# Antibody mutations at the surface of a DUF1127 protein

The target is a DUF1127 domain-containing protein from Pseudomonas.

Target sequence: MNRTTAHQLLLLLRRIRYSDPDRAFAQFMRFTGYVDALQDTGAYEAETLRRLDQLGLNAFAQRRGRNLVGE

Starting antibody Fv, numbered sequentially along each chain: VH: QVHLVQSGSELKKPGASVKVSCKASGYSLSDFVVKWVRQAPGQGLEWMGWIMGRSGNQAYAQGFTGRFVFSLDTSVDTAFLEISSLKTEDTGIYYCATELDNEDLEEYLKSNSSDVWGRGTLVTVSS VL: QSVLTQPPSASGTPGQSVNISCSGSSSIIGGTHLYWYQQLPGTAPKLLIYRGNLRASGVPDRFSGSKSDTSASLAISGLRSEDEADYYCATFDYSTAIWLFGGGTKLTVL

The predicted pose of the binder on its target:
């Protein structure tokens, strides 16, 4: 993974964690879309893509607060 | 290389409490998310919720708010699920699973740690 | 009940192919994060597929997945007796930040 790609991923992860709560979903979707693009290059192994997805999910989950109720 | 060791089976009466443990071996839970899953006998899997090792931040699925409490003791790398006021419908196998949560992308991508599951703890609630 | 709907059972003979379906609303299935788990008898679940079609490490290529806006499918070709297990689709619910499982499908290999 080149330094430019790694830097962009870190920026997007920090935006998920530290942006306003009402913007966290949009930043998460931007991160997810970036990983979609990495998958489309064919240059990354499936396990790498899975781990990137987990980082984004964990960052977003932390923004949703404590009392998360279905529906 | 790394694995989760869950506490042994529990036999309880309705109204009692139980505390299931999930000990990480070979790594520190402070860098992990711990997820909990229930499976009633002959039934499917249910995500109960999660707790973050670094912050203690946690969430519970609908139906698991109230009597179900997640906690961590990072000094012994052990996660806990406590169920109070046990009901017979709480009978089932309770799994813990971990996933690495680390902001250091290069360190994270080089890690051999992945989605790890405990073997499950059977909790039986009967009169 | 489950917002992800799976048939309760499926069956096939060794060497055949089977498909296991998973359906739900586009807000649940239409996202990127769709997973399949295998649970062998008496064991913890194991991740097979993520992103609807990517195989987890060590999963043979006879397991494959596909996804549309409201449905997903797990295909198992060259069916073997060791494939007899329960199979669950799963997704991440963005509104609750909790994972959801489908109801599960018991696969019998005759």
């Amino acid at each position: 993974m080149n330094r430019t790609t790694a830097h962009q991923l870190l920026l997007l992860l920090r935006r998920i964690r530290y942006s306003d709560p009402d913007r966290a979903f949009a930043q998460f979707m931007r991160f997810t879309g970036y990983v979609d693009a990495l998958q489309d290059t064919g240059a990354y192994e499936a396990e790498t893509l899975r781990r990137l997805d987990q980082l984004g999910l964990n960052a977003f989950a932390q923004r949703r607060g404590r009392n998360l109720v279905g529906e | 290389q790394v694995h989760l060791v869950q506490s042994g089976s529990e036999l309880k009466k309705p109204g009692a409490s139980v505390k299931v443990s999930c000990k990480a071996s070979g790594y520190s839970l402070s860098d992990f998310v711990v997820k909990w899953v229930r499976q009633a006998p002959g039934q499917g899997l249910e995500w109960m919720g999660w707790i973050m090792g670094r912050s203690g931040n946690q969430a519970y699925a609908q139906g698991f708010t109230g009597r179900f409490v997640f906690s961590l003791d990072t000094s012994v790398d052990t996660a806990f699920l406590e169920i109070s006021s046990l009901k017979t419908e709480d009978t089932g196998i309770y799994y813990c699973a971990t996933e690495l949560d680390n902001e250091d992308l290069e360190e994270y991508l080089k890690s051999n740690s992945s989605d790890v599951w405990g073997r499950g703890t059977l909790v039986t609630v009967s009169s | 009940q489950s917002v992800l709907t799976q048939p309760p059972s499926a069956s096939g003979t060794p060497g055949q192919s089977v498909n296991i379906s998973c359906s739900g609303s586009s807000s649940i299935i239409g996202g990127t994060h769709l997973y399949w788990y295998q649970q062998l008898p008496g064991t913890a679940p194991k991740l097979l597929i993520y992103r609807g079609n990517l195989r987890a490490s060590g999963v043979p290529d006879r397991f494959s997945g596909s996804k549309s806006d409201t449905s997903a499918s797990l295909a198992i070709s060259g069916l073997r007796s060791e494939d007899e297990a329960d199979y669950y689709c799963a997704t991440f619910d963005y509104s609750t930040a909790i994972w959801l499982f489908g109801g599960g499908t018991k696969l019998t290999v005759l």

All structures and binding effects here come from computation, not measurement.

## CDR-H3 and its surroundings

The first mutant combines heavy-chain L105P and S111R with light-chain A97V. Originally, L105 rests against target A6 and L9, the S111 backbone hydrogen-bonds to target R51, and A97 touches target A61 and R64. Predicted affinity is improved, making this the best design so far. P105 meets target L9, L10 and L13, V97 meets target F60 and R64, and R111 keeps the backbone bond. Better hydrophobic packing may be responsible, though no single mutation can be credited.

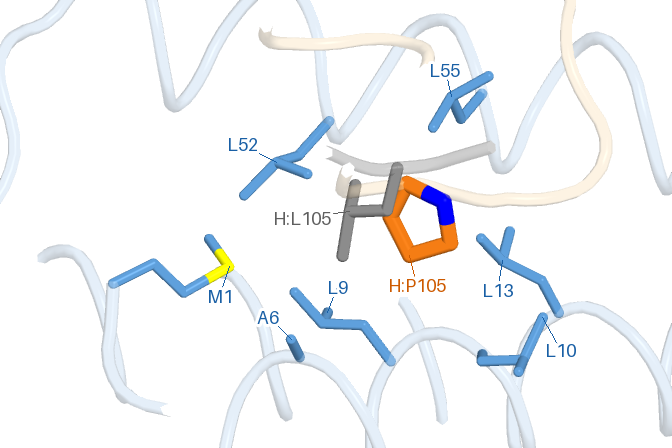
Heavy-chain L105P near target A6, L9, L10 and L13, with the old side chain gray, the new one orange and target residues blue. The close-ups each come from a single predicted structure, whose polar contacts are dashed; the text counts only contacts that most of the models share.

Next come heavy-chain L109N and light-chain Y35F. L109 lies against target M1, T48 and R51, while Y35 only grazes target L57. Modelled affinity is lower than for the best design so far. N109 retains a backbone bond to target R51 but none of the packing, and F35 remains marginal. A polar amide probably substitutes poorly for leucine here.

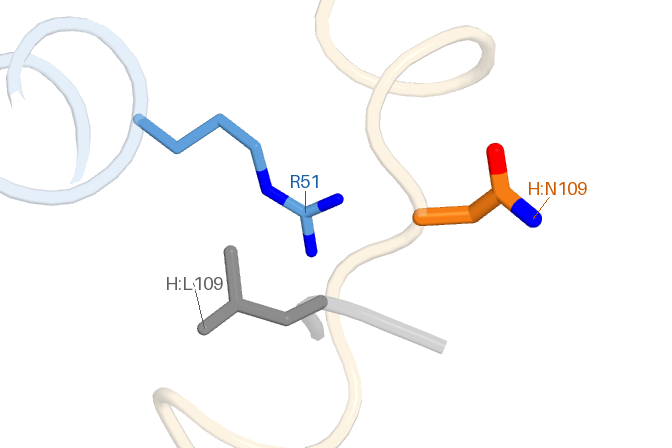
Heavy-chain L109N beside target R51, with the old binder overlaid on the new pose.

Heavy-chain N57R and Y108L replace an asparagine that contacts target R66 and bonds to the Q62 backbone, and a tyrosine that lies along target R51 and L55. Introduced into the best design so far, they produce a predicted loss in binding. R57 trades its old contacts for a salt bridge to target E71. L108 still packs but loses a hydrogen bond to the target R51 backbone. Either change could be costly.

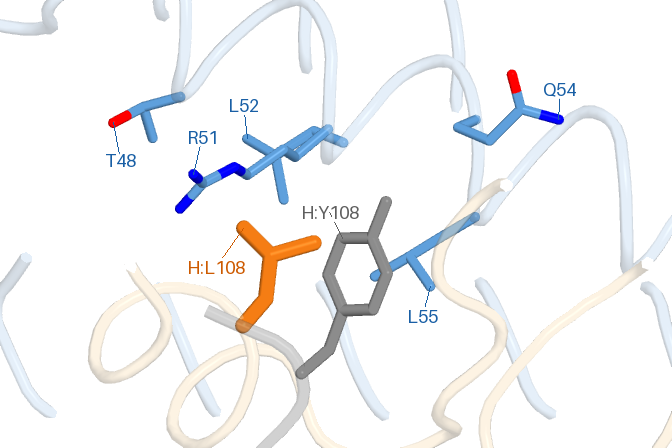
Heavy-chain Y108L near target R51, L52 and L55.

Heavy-chain E103G removes a side chain that leans on target R17 and hydrogen-bonds to Y18. The computed outcome is negative for binding. Glycine makes no lasting target contact, so the glutamate likely helps anchor the loop, and glycine's flexibility may add to the cost.

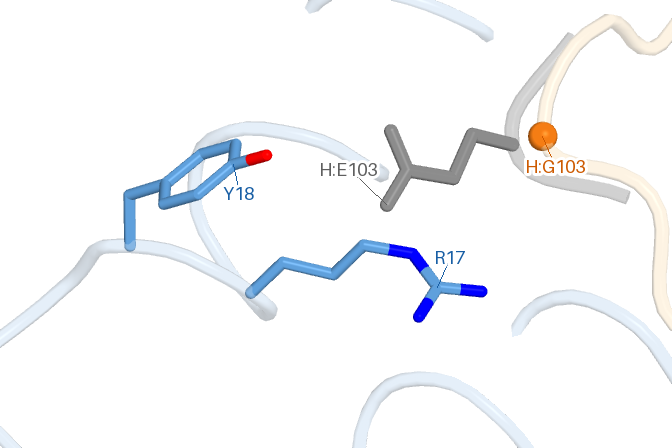
Heavy-chain E103G beside target R17 and Y18.

Heavy-chain L109V and N112D alter the leucine against target M1, T48 and R51, and an asparagine that just brushes target R51. Taken together, they appear to disfavor binding in the model. V109 packs against target L52 in place of R51, and heavy-chain Y108 loses its hydrogen bonds to target R51. D112 forms no salt bridge, so its charge seems to offer little compensation.

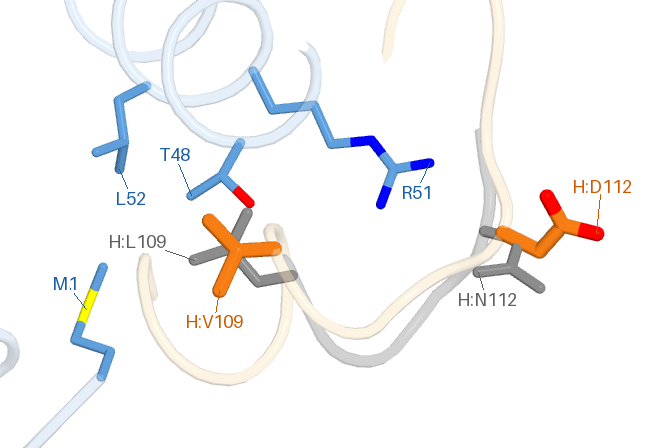
Heavy-chain L109V and N112D near target M1, T48, R51 and L52.

## Charged and hydrophobic contacts across both chains

Heavy-chain E99G joins light-chain R51K and F92Y. E99 forms a salt bridge with target R50, light-chain R51 pairs with target D36 and D53, and F92 touches target L57 and F60. Predicted affinity is essentially unaltered, and the mutations are not kept. K51 preserves the salt bridges and Y92 the packing. G99 loses contact, but heavy-chain D115 now pairs with target R50, perhaps compensating.

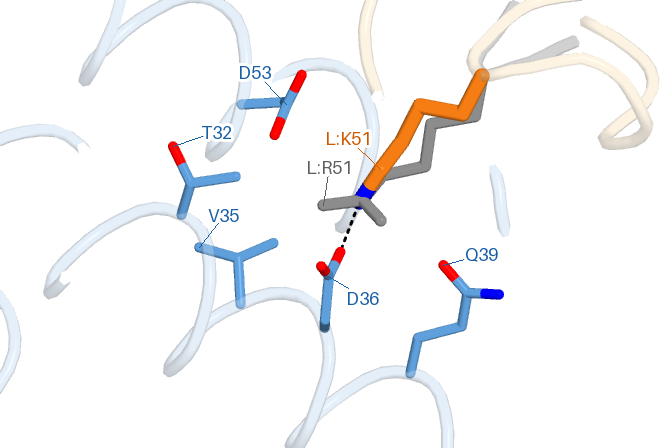
Light-chain R51K near target D36, Q39 and D53.

Heavy-chain L109V now appears alone, again replacing the leucine against target M1, T48 and R51. Modelled affinity is lower than for the best design so far. Valine packs against target T48 and L52, and heavy-chain Y108 again loses its bonds to target R51. Since valine alone is costly, and the asparagine mutant also fared worse, leucine's length and shape probably matter as well as its hydrophobicity.

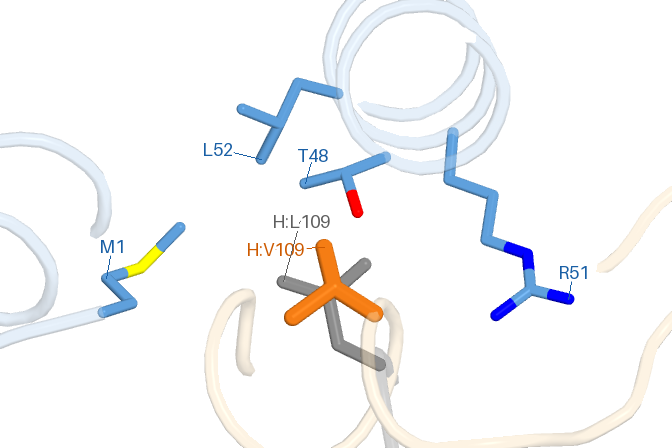
Heavy-chain L109V among target M1, T48, R51 and L52.

Heavy-chain M52T and light-chain V97W change a methionine spanning target N58, A61 and Q62, and a valine against target F60 and R64. Together they produce a predicted loss in binding. T52 reaches only target Q62. W97 adds target A61 and R63, but light-chain Y94 loses target F60. Threonine may be too small, tryptophan too bulky, or both.

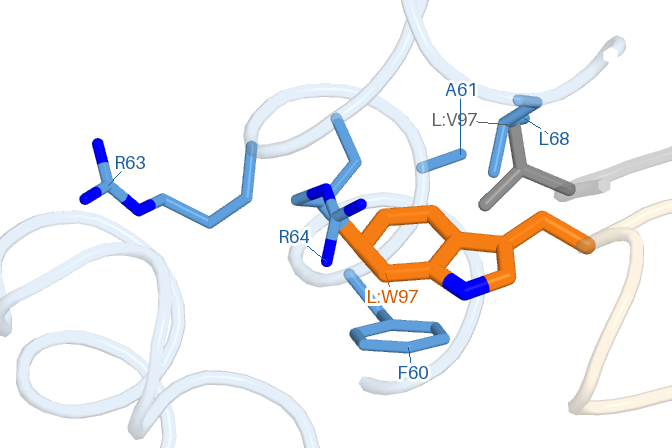
Light-chain V97W near target F60, A61, R63 and R64.

Heavy-chain W50F and Y108F accompany light-chain R51T. W50 touches target A61 and G65, Y108 lies along target R51 and L55, and light-chain R51 pairs with target D36 and D53. The computed outcome is flat for binding, so the best design so far stands. F50 retains target A61, F108 keeps its packing, and T51 exchanges the salt bridges for contact with target R50. Those bridges and the tyrosine hydroxyl may be dispensable, although gains could be masking losses.

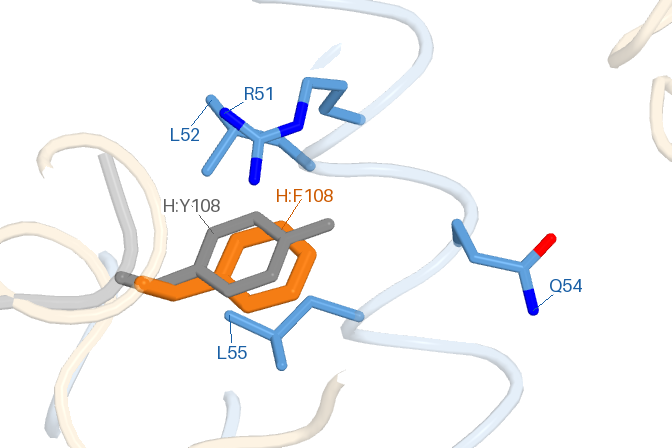
Heavy-chain Y108F near target R51 and L55.

Heavy-chain E106L replaces a glutamate touching target A6. Taken on its own, it appears binding-neutral in the prediction and is not kept. Leucine touches the same alanine and nothing more, suggesting that charge matters little here.

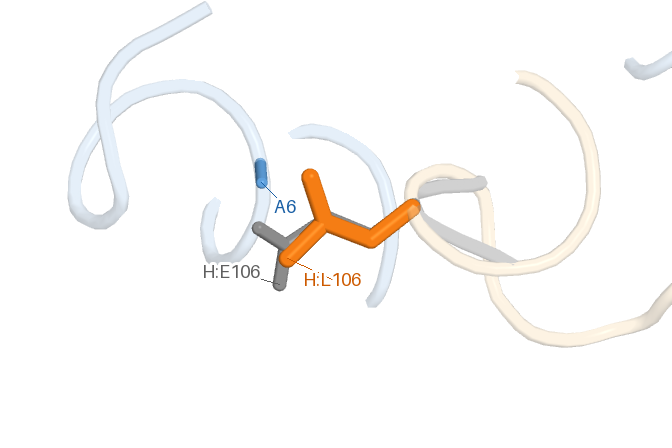
Heavy-chain E106L beside target A6.

## Around CDR-H2 and CDR-L2

Heavy-chain M52F and N102D change the methionine over target N58, A61 and Q62, and an asparagine at the fringe of target R17 and L55. Predicted affinity is improved, and both mutations enter the best design so far. F52 covers the same residues, while heavy-chain S55 and D101 gain hydrogen bonds to target Q62. The ring may fill this surface better, consistent with the poorer threonine mutant. D102 stays peripheral but could attract target R17, so the credit is unresolved.

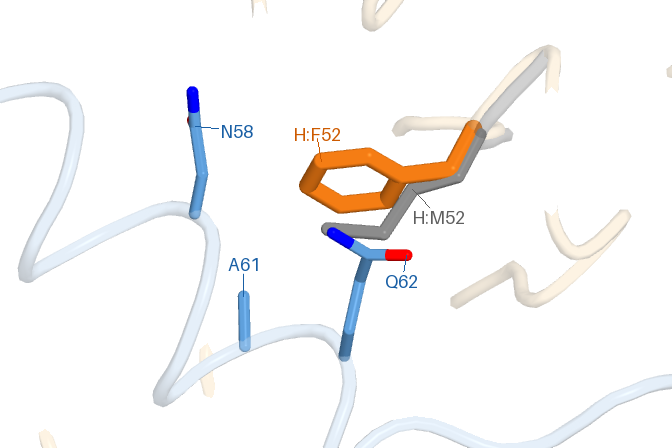
Heavy-chain M52F beside target N58, A61 and Q62.

Light-chain N53S shortens a residue that scarcely reaches target Q39. Modelled affinity is similar to that of the best design so far, which stays unchanged. Serine makes no persistent contact, and there was probably little to lose.

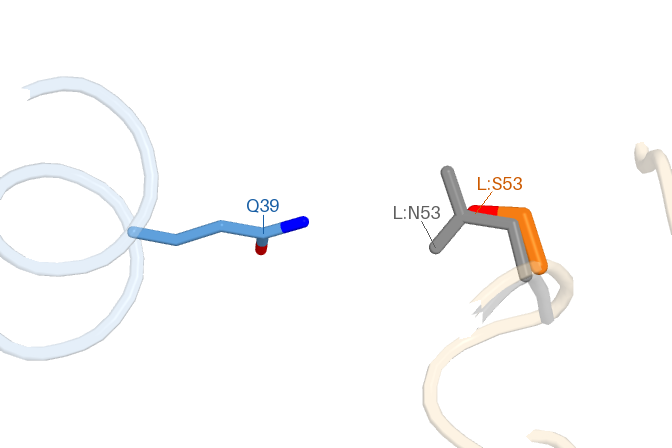
Light-chain N53S near target Q39.

Heavy-chain D115Q is paired with light-chain Y50Q. D115 only skims target R50, whereas framework residue Y50 touches target A46 and R50 and bonds to the A46 and E47 backbone. The pair produces no net change in predicted binding and is set aside. Q115 remains marginal and Q50 keeps only target R50, so the tyrosine's hydrogen bonds seem to contribute little.

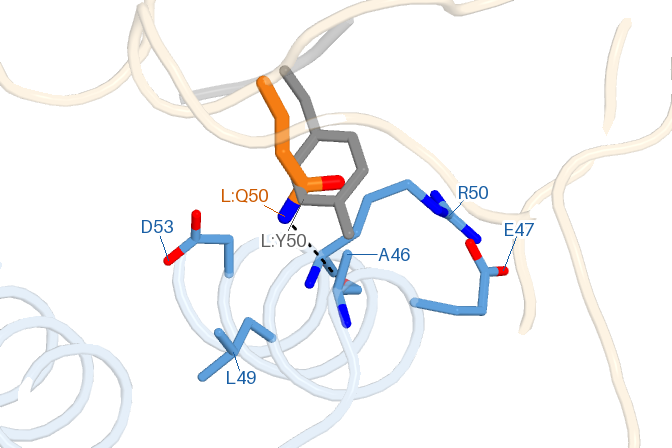
Light-chain Y50Q near target A46, E47 and R50.

Heavy-chain Q58L is combined with light-chain N53S. Q58 touches target N67 and L68 and bonds backbone to backbone with R66, while N53 grazes target Q39. The computed outcome is flat for binding, and neither is retained. S53 again loses contact. L58 keeps target L68 and the backbone bond, which needs no particular side chain and may explain the tolerance.

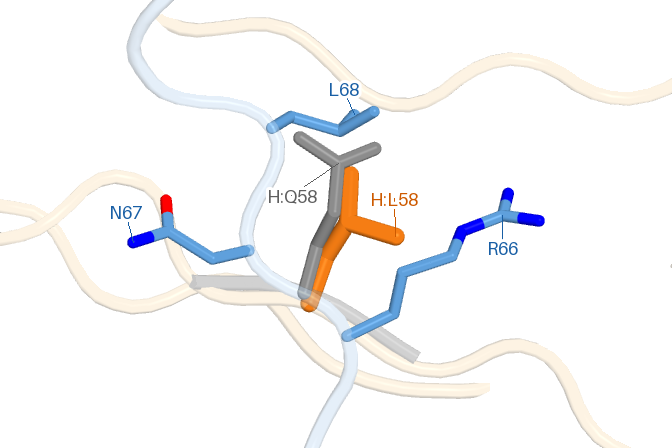
Heavy-chain Q58L beside target R66, N67 and L68.

Light-chain R51S removes the arginine that pairs with target D36 and D53 and hydrogen-bonds to Q39. Taken on its own, it appears to favor binding in the model and is carried forward. Serine touches target R50, and heavy-chain E99 trades its salt bridge there for a hydrogen bond to target Q54. The contacts do not clearly explain the gain, but shedding a bulky charge near target R50 may help. Threonine made the same contact without a net gain, though its companion mutations obscure the comparison.

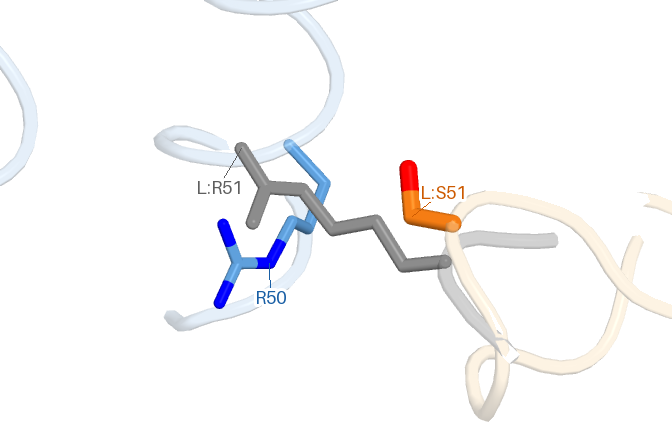
Light-chain R51S beside target R50, with the old binder overlaid on the new pose.

## The interface as a whole

The best design overall carries heavy-chain M52F, N102D, L105P and S111R with light-chain R51S and A97V. It is predicted to bind far better than the starting antibody, with a confidently modelled interface.

Final sequence: VH: QVHLVQSGSELKKPGASVKVSCKASGYSLSDFVVKWVRQAPGQGLEWMGWIFGRSGNQAYAQGFTGRFVFSLDTSVDTAFLEISSLKTEDTGIYYCATELDDEDPEEYLKRNSSDVWGRGTLVTVSS VL: QSVLTQPPSASGTPGQSVNISCSGSSSIIGGTHLYWYQQLPGTAPKLLIYSGNLRASGVPDRFSGSKSDTSASLAISGLRSEDEADYYCATFDYSTVIWLFGGGTKLTVL

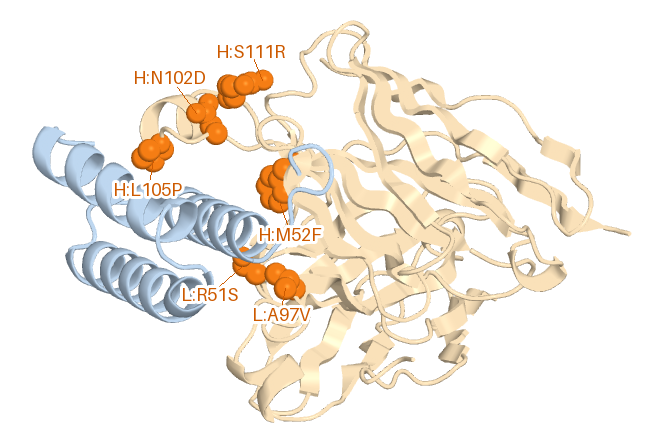
The final complex, with the target pale blue, the binder pale orange and side chains that differ from the start as orange spheres.

For this target, the predictions favor well-fitted hydrophobic side chains: heavy-chain P105 against target L9, L10 and L13, heavy-chain L109 against target T48, R51 and L52, and a ring at heavy-chain 108 along target R51 and L55. Heavy-chain F52 and light-chain V97 cover the target helix from N58 to R64, with light-chain F92, Y94 and W99 meeting target L57. Support for P105, F52 and V97 comes only from combined mutations.

Among polar contacts, the predictions favor keeping heavy-chain E103 at target R17 and Y18, alongside the acidic D101, and a small serine at light-chain 51 despite the salt bridges it gives up. They argue against glycine at heavy-chain 103 and a shorter or polar residue at heavy-chain 109. More tentatively, they disfavor the pairings of heavy-chain R57 with L108, and heavy-chain T52 with light-chain W97.